The target was a DUF4258 domain-containing protein from Pseudomonadota.

Target sequence: MKLGIVSSHARMSMKRRGIPPLALETLFAYGRIEHAPHGSRVVYFSRVGKAALSKLHPPKQIDRWADMYAVLDPQNEVITVGYRTNRIRRH

Starting nanobody, numbered sequentially along the chain: EVQLVESGGGVVQPGGSLRLSCVASRITSSLALMAWYRQTPGNQRDWLATINLGGNTNYADSVKGRFTVSRDNAKNTVYLQMNSLRPEDTALYYCRDSFGNYWGQGTLVTVSS

In silico complex, binder last:
Amino acid sequence: MKLGIVSSHARMSMKRRGIPPLALETLFAYGRIEHAPHGSRVVYFSRVGKAALSKLHPPKQIDRWADMYAVLDPQNEVITVGYRTNRIRRH
Amino acid sequence: EVQLVESGGGVVQPGGSLRLSCVASRITSSLALMAWYRQTPGNQRDWLATINLGGNTNYADSVKGRFTVSRDNAKNTVYLQMNSLRPEDTALYYCRDSFGNYWGQGTLVTVSS
């Protein structure tokens, strides 16, 4: 599978984290896309998307991919791929 | 390799509507992320709208509320419904398989009184 929209930096991050191209393709196919500052967009699995993902893939794979996210620049190039953490921790 | 063919361009008056189609063939990928762009002479292609396989959409501010992207996965077709067209919408409109990075040839839209 050809990943024509993935930057060199993002490809290196995917390799380092063991994120296969199929995982990223699945994220783009079913993930929620939201605007972020400076014209960028963030793609991640919503609660609904995680449920849909569980119907398509083995449970172990779901656990690994469910917190994955990607950042697109204004030209739809993937500049970051990573895992979401809970960035807001409330007391 | 994915082949994309846009159609539905033409000449319309300001305030008019057009519906563009993008038909995909020779599909070797999921068409996971499909997008529409437009280009005026001497400028880069501007992103307009994106739709993924699951139906999630996103729009550039310049077209939000006027343009609607949709897809018919059984026909491997993506649509762009363009309403309330303005002279500044005059451009060559492209469909893109963003994930595979394949482009169509474009369809011309001219908005002129």
């Amino acid at each position: 599978m050809k990943l024509g929209i993935v930057s060199s930096h993002a490809r290196m991050s995917m390799k380092r984290r063991g994120i296969p191209p199929l995982a990223l393709e699945t994220l783009f196919a079913y993930g929620r896309i939201e605007h972020a500052p400076h014209g960028s967009r963030v793609v991640y699995f919503s609660r609904v998307g995680k449920a849909a993902l569980s119907k398509l893939h083995p449970p172990k794979q779901i656990d690994r991919w469910a917190d994955m996210y990607a950042v697109l620049d204004p030209q739809n190039e993937v500049i970051t791929v990573g895992y979401r953490t809970n960035r807001i921790r409330r007391h | 390799e994915v082949q994309l063919v846009e159609s539905g361009g033409g000449v319309v008056q300001p305030g008019g509507s057009l519906r563009l189609s993008c038909v995909a063939s020779r599909i070797t990928s999921s068409l996971a992320l499909m997008a529409w762009y437009r280009q005026t002479p001497g400028n880069q292609r501007d992103w307009l709208a994106t739709i993924n396989l699951g139906g999630n959409t996103n729009y550039a501010d310049s077209v939000k509320g006027r343009f609607t992207v949709s897809r018919d996965n059984a026909k491997n077709t993506v649509y762009l419904q363009m309403n309330s067209l303005r002279p500044e919408d005059t451009a060559l409109y492209y469909c893109r398989d963003s994930f595979g990075n394949y482009w169509g040839q474009g369809t011309l839209v001219t908005v002129s009184s």

All structures and outcomes here were computed, and none was tested experimentally.

The first step, p.Asn56Arg/p.Ser98Leu/p.Phe99Val/p.Asn101Thr, made the nanobody far less likely to bind, by the model. In CDR3, Phe99 had packed against the target's Met1, Leu3, Leu24, Glu25 and Phe28, Ser98 had hydrogen-bonded to Asn76, and Asn101 had rested on Gly4. Asn56 in CDR2 had bonded to the target's Gly31 backbone. The variant could not be placed reliably. Valine may have underfilled the largely hydrophobic Phe99 site, but no mutation was tested separately.

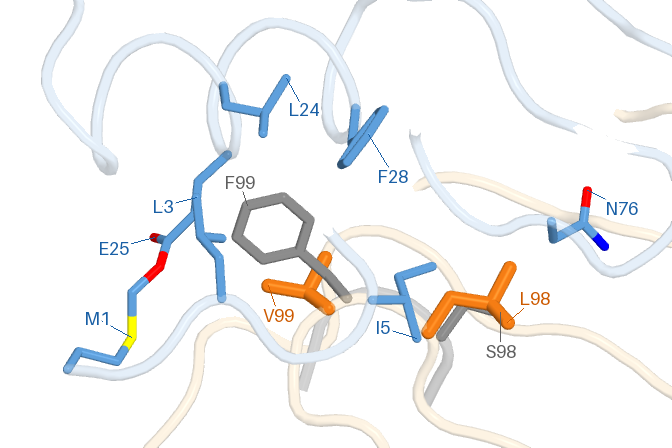
Mutations p.Phe99Val and p.Ser98Leu near target Leu24, Phe28 and Asn76, with old side chains gray, new ones orange and target residues blue. Here and below, any dashes link polar atoms that lie close in one sampled model; only those that persist from model to model count as bonds in the text.

With p.Leu53Glu in CDR2, predicted binding was much worse. Leu53 had lain against the target's Ala29 and Tyr30, with a backbone hydrogen bond to Ala29. No dependable pose emerged, perhaps because a carboxylate suited this nonpolar helix end poorly.

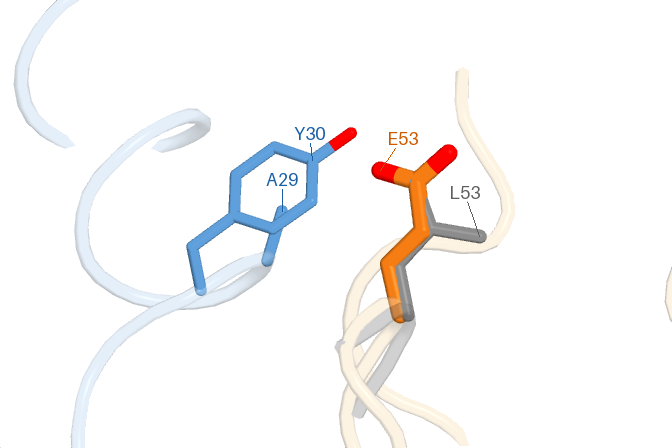
Mutation p.Leu53Glu, overlaid on the earlier pose, beside target Ala29 and Tyr30.

The CDR1 mutation p.Ala35Gln lowered the modelled likelihood of binding. Ala35 had only grazed the target's Asn76, and the variant's position was uncertain. Glutamine may have needed more room than the site offered.

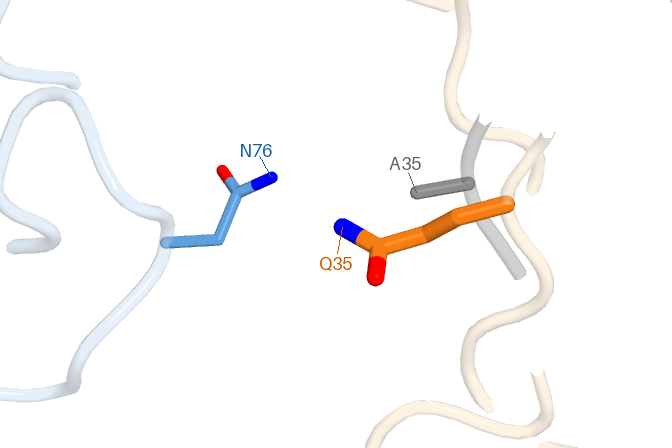
Mutation p.Ala35Gln beside target Asn76.

Next, p.Asn58Arg in CDR2 was predicted to bind far worse. Asn58 had packed on the target's Ile33, His35 and Arg41 and hydrogen-bonded to His35. The variant did not dock convincingly, plausibly because it brought positive charge toward the target's Arg32 and Arg41.

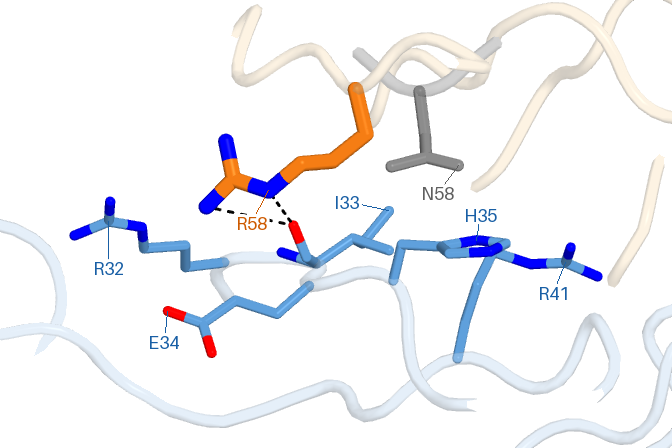
Mutation p.Asn58Arg among target Arg32, Ile33, His35 and Arg41.

Predicted binding was essentially unchanged by p.Ala35Ser. The small serine added a hydrogen bond to the target's Asn76, while the nanobody's Asn58 lost its bond to His35, so the changes may have cancelled. The starting design remained the running best.

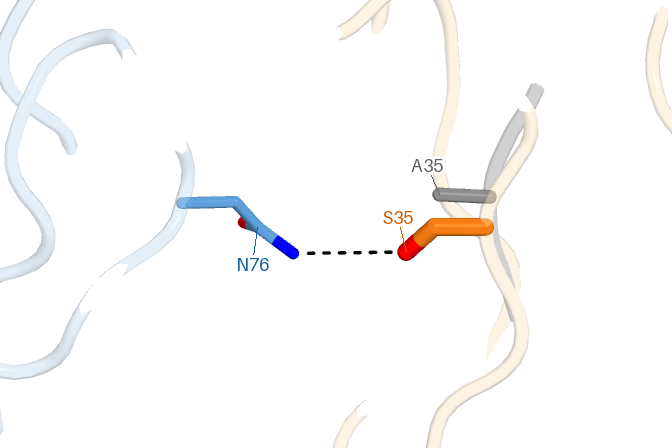
Mutation p.Ala35Ser beside target Asn76.

By the model, p.Ala32Gly in CDR1 left the nanobody much less likely to bind. Ala32 had packed against the target's Ala29, and no reliable complex formed without its methyl group. Glycine may have both removed a snug contact and loosened the loop.

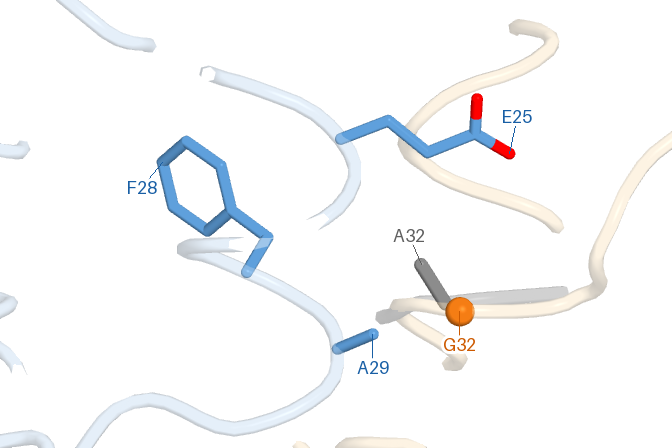
Mutation p.Ala32Gly near target Glu25, Phe28 and Ala29.

The step p.Gly100Gln in CDR3 made little difference to predicted binding and was not kept. Glycine had skimmed the target's Lys2, and glutamine only brushed Met1 and Lys2, suggesting a peripheral position. Elsewhere, framework Tyr37 lost its hydrogen bond to the target's Gln75 backbone.

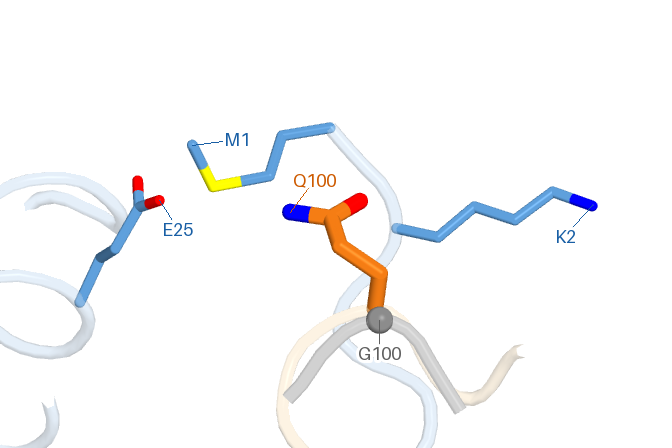
Mutation p.Gly100Gln near target Met1, Lys2 and Glu25.

The mutation p.Asn58Met was likewise about neutral in the model. Methionine gave up the hydrogen bond to the target's His35 but extended the packing to Glu34. The nanobody's Tyr37 and Ser98 also lost their bonds to the target's Gln75 and Asn76, so the extra packing may merely have offset the losses.

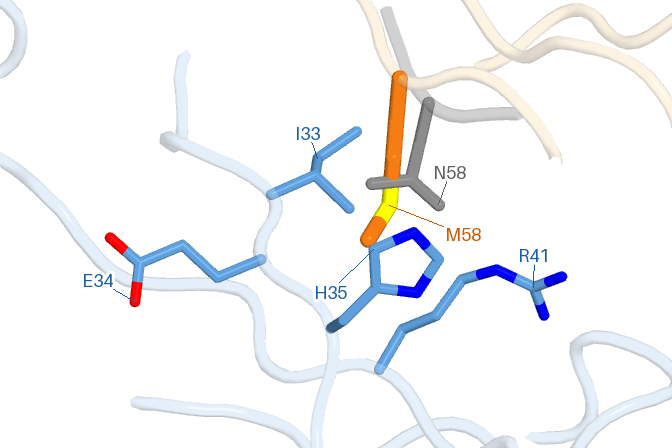
Mutation p.Asn58Met against target Ile33, Glu34, His35 and Arg41.

With p.Asn58Leu, the nanobody was predicted to bind far better, and this variant became the running best. Leucine covered the target's Ile33, Glu34, His35 and Arg41, as methionine had, and the same hydrogen bonds were lost. However, the nanobody's Asn56 now also bonded to the target's Tyr30 backbone and packed on Gly31 and Arg32. The branched, less flexible leucine may have seated CDR2 more closely on this strand.

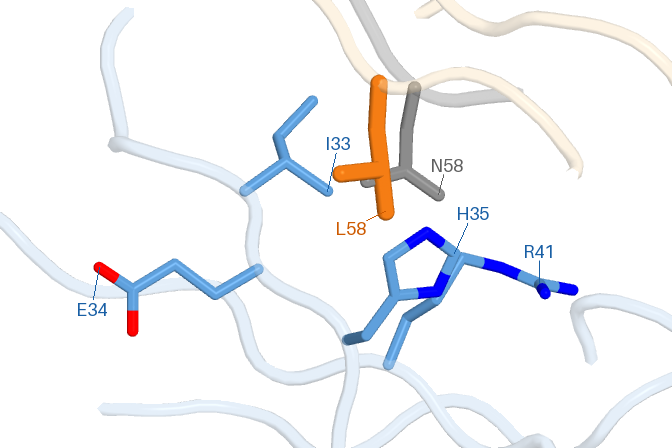
Mutation p.Asn58Leu against target Ile33, Glu34, His35 and Arg41.

Introducing p.Leu58Pro sharply reduced the computed likelihood of binding and left no trustworthy pose. Proline probably could not reproduce leucine's packing along the target's Ile33 to His35, and its ring may have distorted the nanobody's backbone.

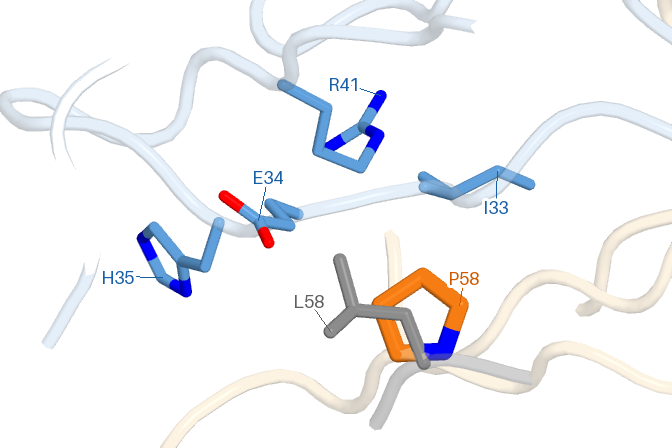
Mutation p.Leu58Pro near target Ile33, Glu34, His35 and Arg41.

The combination p.Ser30Arg/p.Leu53Lys/p.Gly54Leu/p.Asn56Asp improved predicted binding and was carried forward whole. In CDR1, Arg30 replaced serine's hydrogen bond to the target's Glu25 with a salt bridge. Lys53 kept the backbone bond and packing with Ala29 but lost contact with Tyr30. Leu54 packed on the target's Tyr30 and Ala52, where glycine had offered only a backbone bond to Ala29. Asp56 lost asparagine's backbone-directed bonds and made only marginal contact. The nanobody's Arg96 also gained a salt bridge to the target's Glu77. Charge pairing and added hydrophobic contact may both have helped, but no single mutation could be credited.

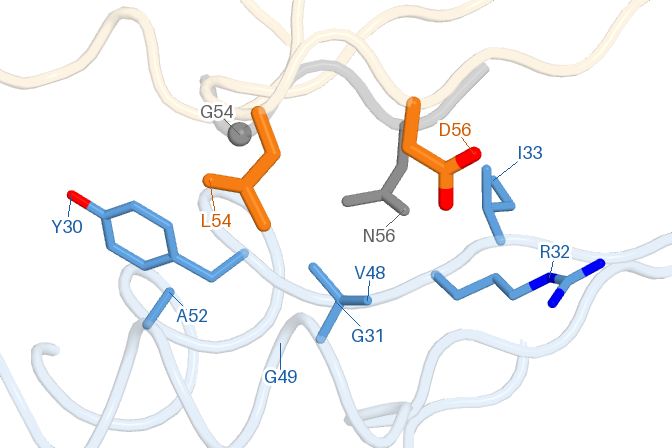
Mutations p.Asn56Asp and p.Gly54Leu near target Tyr30, Gly31, Arg32 and Ala52.

Against this running best, p.Leu58Trp was predicted to bind worse. Tryptophan kept the target's Ile33 and Arg41, left Glu34 and His35, and reached Phe28, Leu72 and Asn76, hydrogen-bonding to the last. Framework Trp47 lost its packing on the target's His35. Despite new contacts, the bulky ring appeared to disturb the fit.

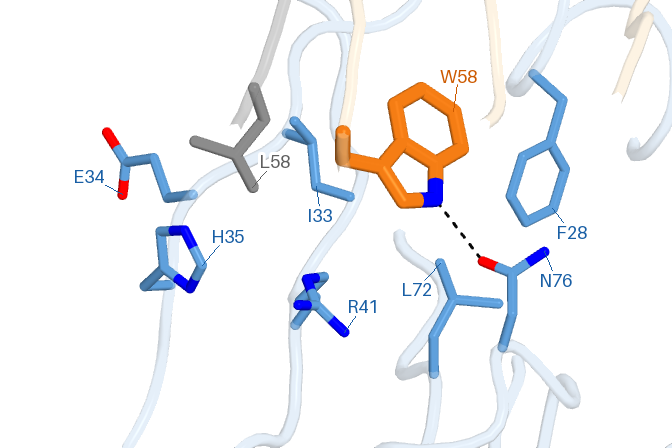
Mutation p.Leu58Trp among target Phe28, Ile33, His35, Arg41, Leu72 and Asn76.

The mutation p.Ala32Glu made binding far less likely, by the model. Glutamate retained alanine's packing on the target's Phe28 and Ala29 but sat close to Glu25, which probably repelled it. The salt bridge between the nanobody's Arg96 and the target's Glu77 also disappeared.

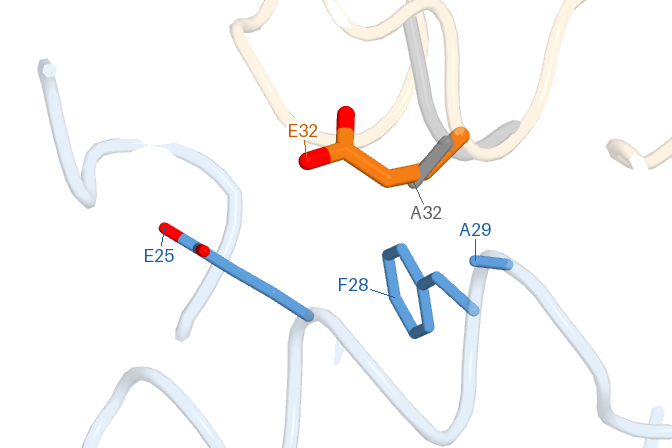
Mutation p.Ala32Glu near target Glu25, Phe28 and Ala29.

For p.Leu33Glu/p.Asn52Thr/p.Ser98Arg/p.Phe99Met, predicted binding was much worse, with no credible pose. The nanobody's Leu33 and Phe99 had packed on the target's Phe28, which Ser98 had lightly touched, and Asn52 had bonded to the Ala29 and Gly31 backbone. Placing charges around Phe28 while removing an aromatic partner was plausibly costly, although the individual effects were unresolved.

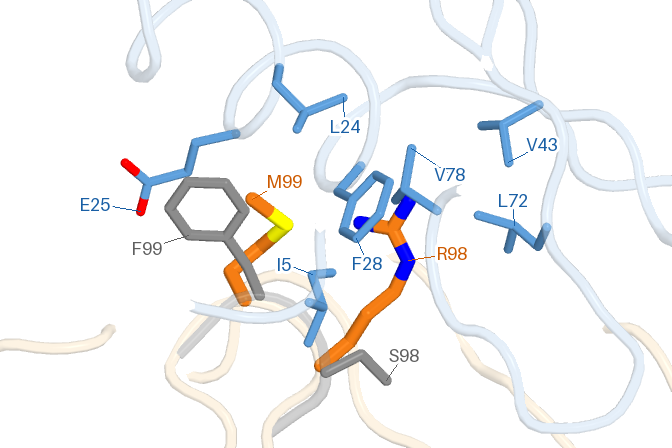
Mutations p.Phe99Met and p.Ser98Arg, overlaid on the earlier pose, near target Ile5, Leu24 and Phe28.

A large drop in predicted binding followed p.Leu58Arg. Arginine traded leucine's packing for a hydrogen bond to the target's Ile33 backbone and lay near the like-charged Arg32. The nanobody's Trp47 also lost its packing on the target's His35 and Arg41. As with p.Asn58Arg, repulsion was a likely cause.

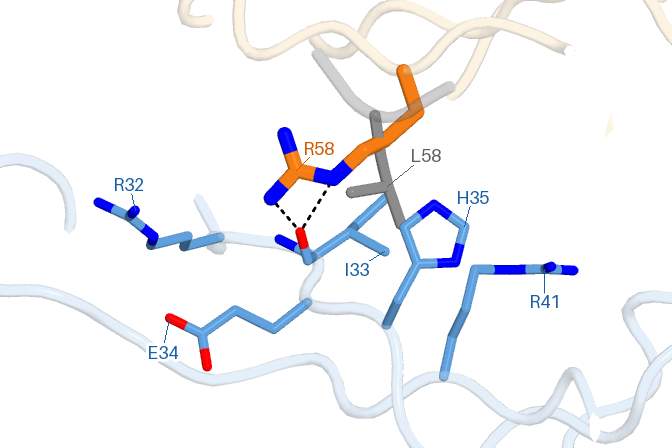
Mutation p.Leu58Arg among target Arg32, Ile33, His35 and Arg41.

The CDR3 mutation p.Ser98Ile was predicted to bind better and became the running best. Serine, no longer bonded to the target's Asn76, had made only faint contact with Ile5 and Phe28. Isoleucine packed on Phe28 and Asn76, and the nanobody's Tyr37 gained a hydrogen bond to that asparagine. A nonpolar side chain probably filled the space beside the aromatic ring better.

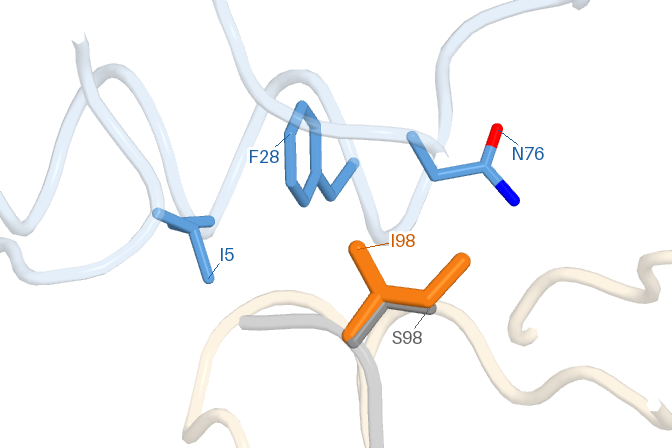
Mutation p.Ser98Ile near target Ile5, Phe28 and Asn76.

The model rated p.Ile98Val about as likely to bind, and isoleucine was retained. Valine lost contact with the target's Asn76 but still packed on Phe28, suggesting that the aromatic contact mattered more.

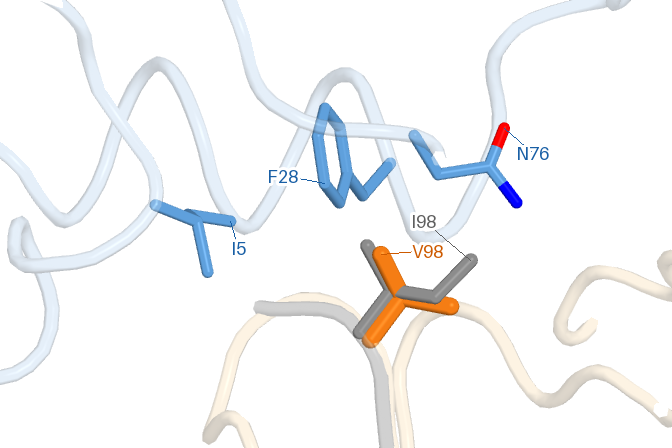
Mutation p.Ile98Val near target Ile5, Phe28 and Asn76.

The step p.Ala32Ile/p.Leu54Arg/p.Leu58Asn/p.Phe99Leu was predicted to bind far worse and gave no reliable placement. It enlarged the nanobody's Ala32 against the target's Glu25, Phe28 and Ala29, put a charge where Leu54 had covered Tyr30 and Ala52, reversed the favorable mutation at 58, and removed the Phe99 ring from Leu24 and Phe28. Any of these could have contributed.

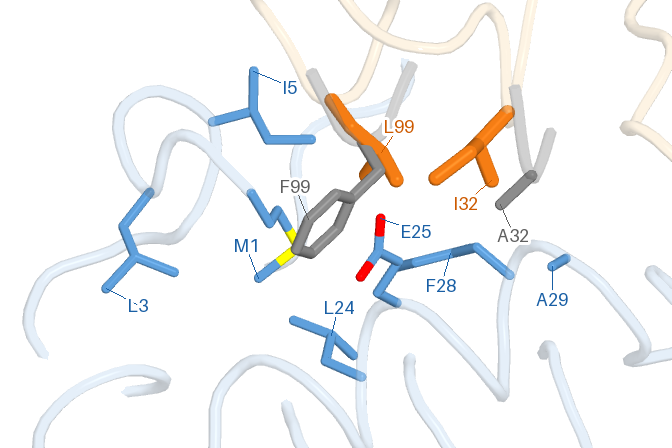
Mutations p.Phe99Leu and p.Ala32Ile near target Leu3, Leu24, Glu25, Phe28 and Ala29.

The best design overall carried p.Ser30Arg/p.Leu53Lys/p.Gly54Leu/p.Asn56Asp/p.Asn58Leu/p.Ser98Ile. It was predicted to bind far better than the start, with a confidently modelled interface in which its Asp56 now formed a salt bridge with the target's Arg32.

Final sequence: EVQLVESGGGVVQPGGSLRLSCVASRITSRLALMAWYRQTPGNQRDWLATINKLGDTLYADSVKGRFTVSRDNAKNTVYLQMNSLRPEDTALYYCRDIFGNYWGQGTLVTVSS

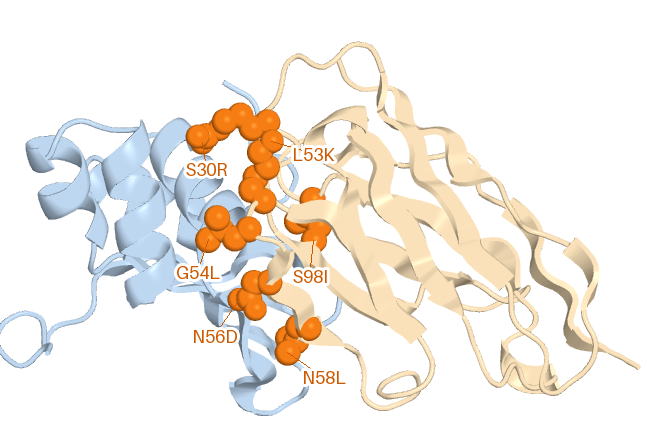
The final complex, with the target pale blue, the nanobody pale orange and side chains differing from the start as orange spheres.

Overall, the predictions favored nonpolar cover of the target's Phe28 by the nanobody's Leu33, Phe99 and an isoleucine or valine at 98, although Leu33 and Phe99 were only ever changed in combinations. They favored alanine at 32 against the target's Ala29, and leucine at 58 on the strand from Ile33 to His35. The nanobody's Asn52 and Lys53 held the target's backbone at Gly31 and Ala29, while Leu54 covered Tyr30 and Ala52. Around this core, its Arg30, Asp56 and Arg96 complemented the target's Glu25, Arg32 and Glu77, though none of these pairs was tested alone. The predictions disfavored glutamate at nanobody positions 32 and 53, glycine at 32, glutamine at 35, and arginine, proline or tryptophan at 58.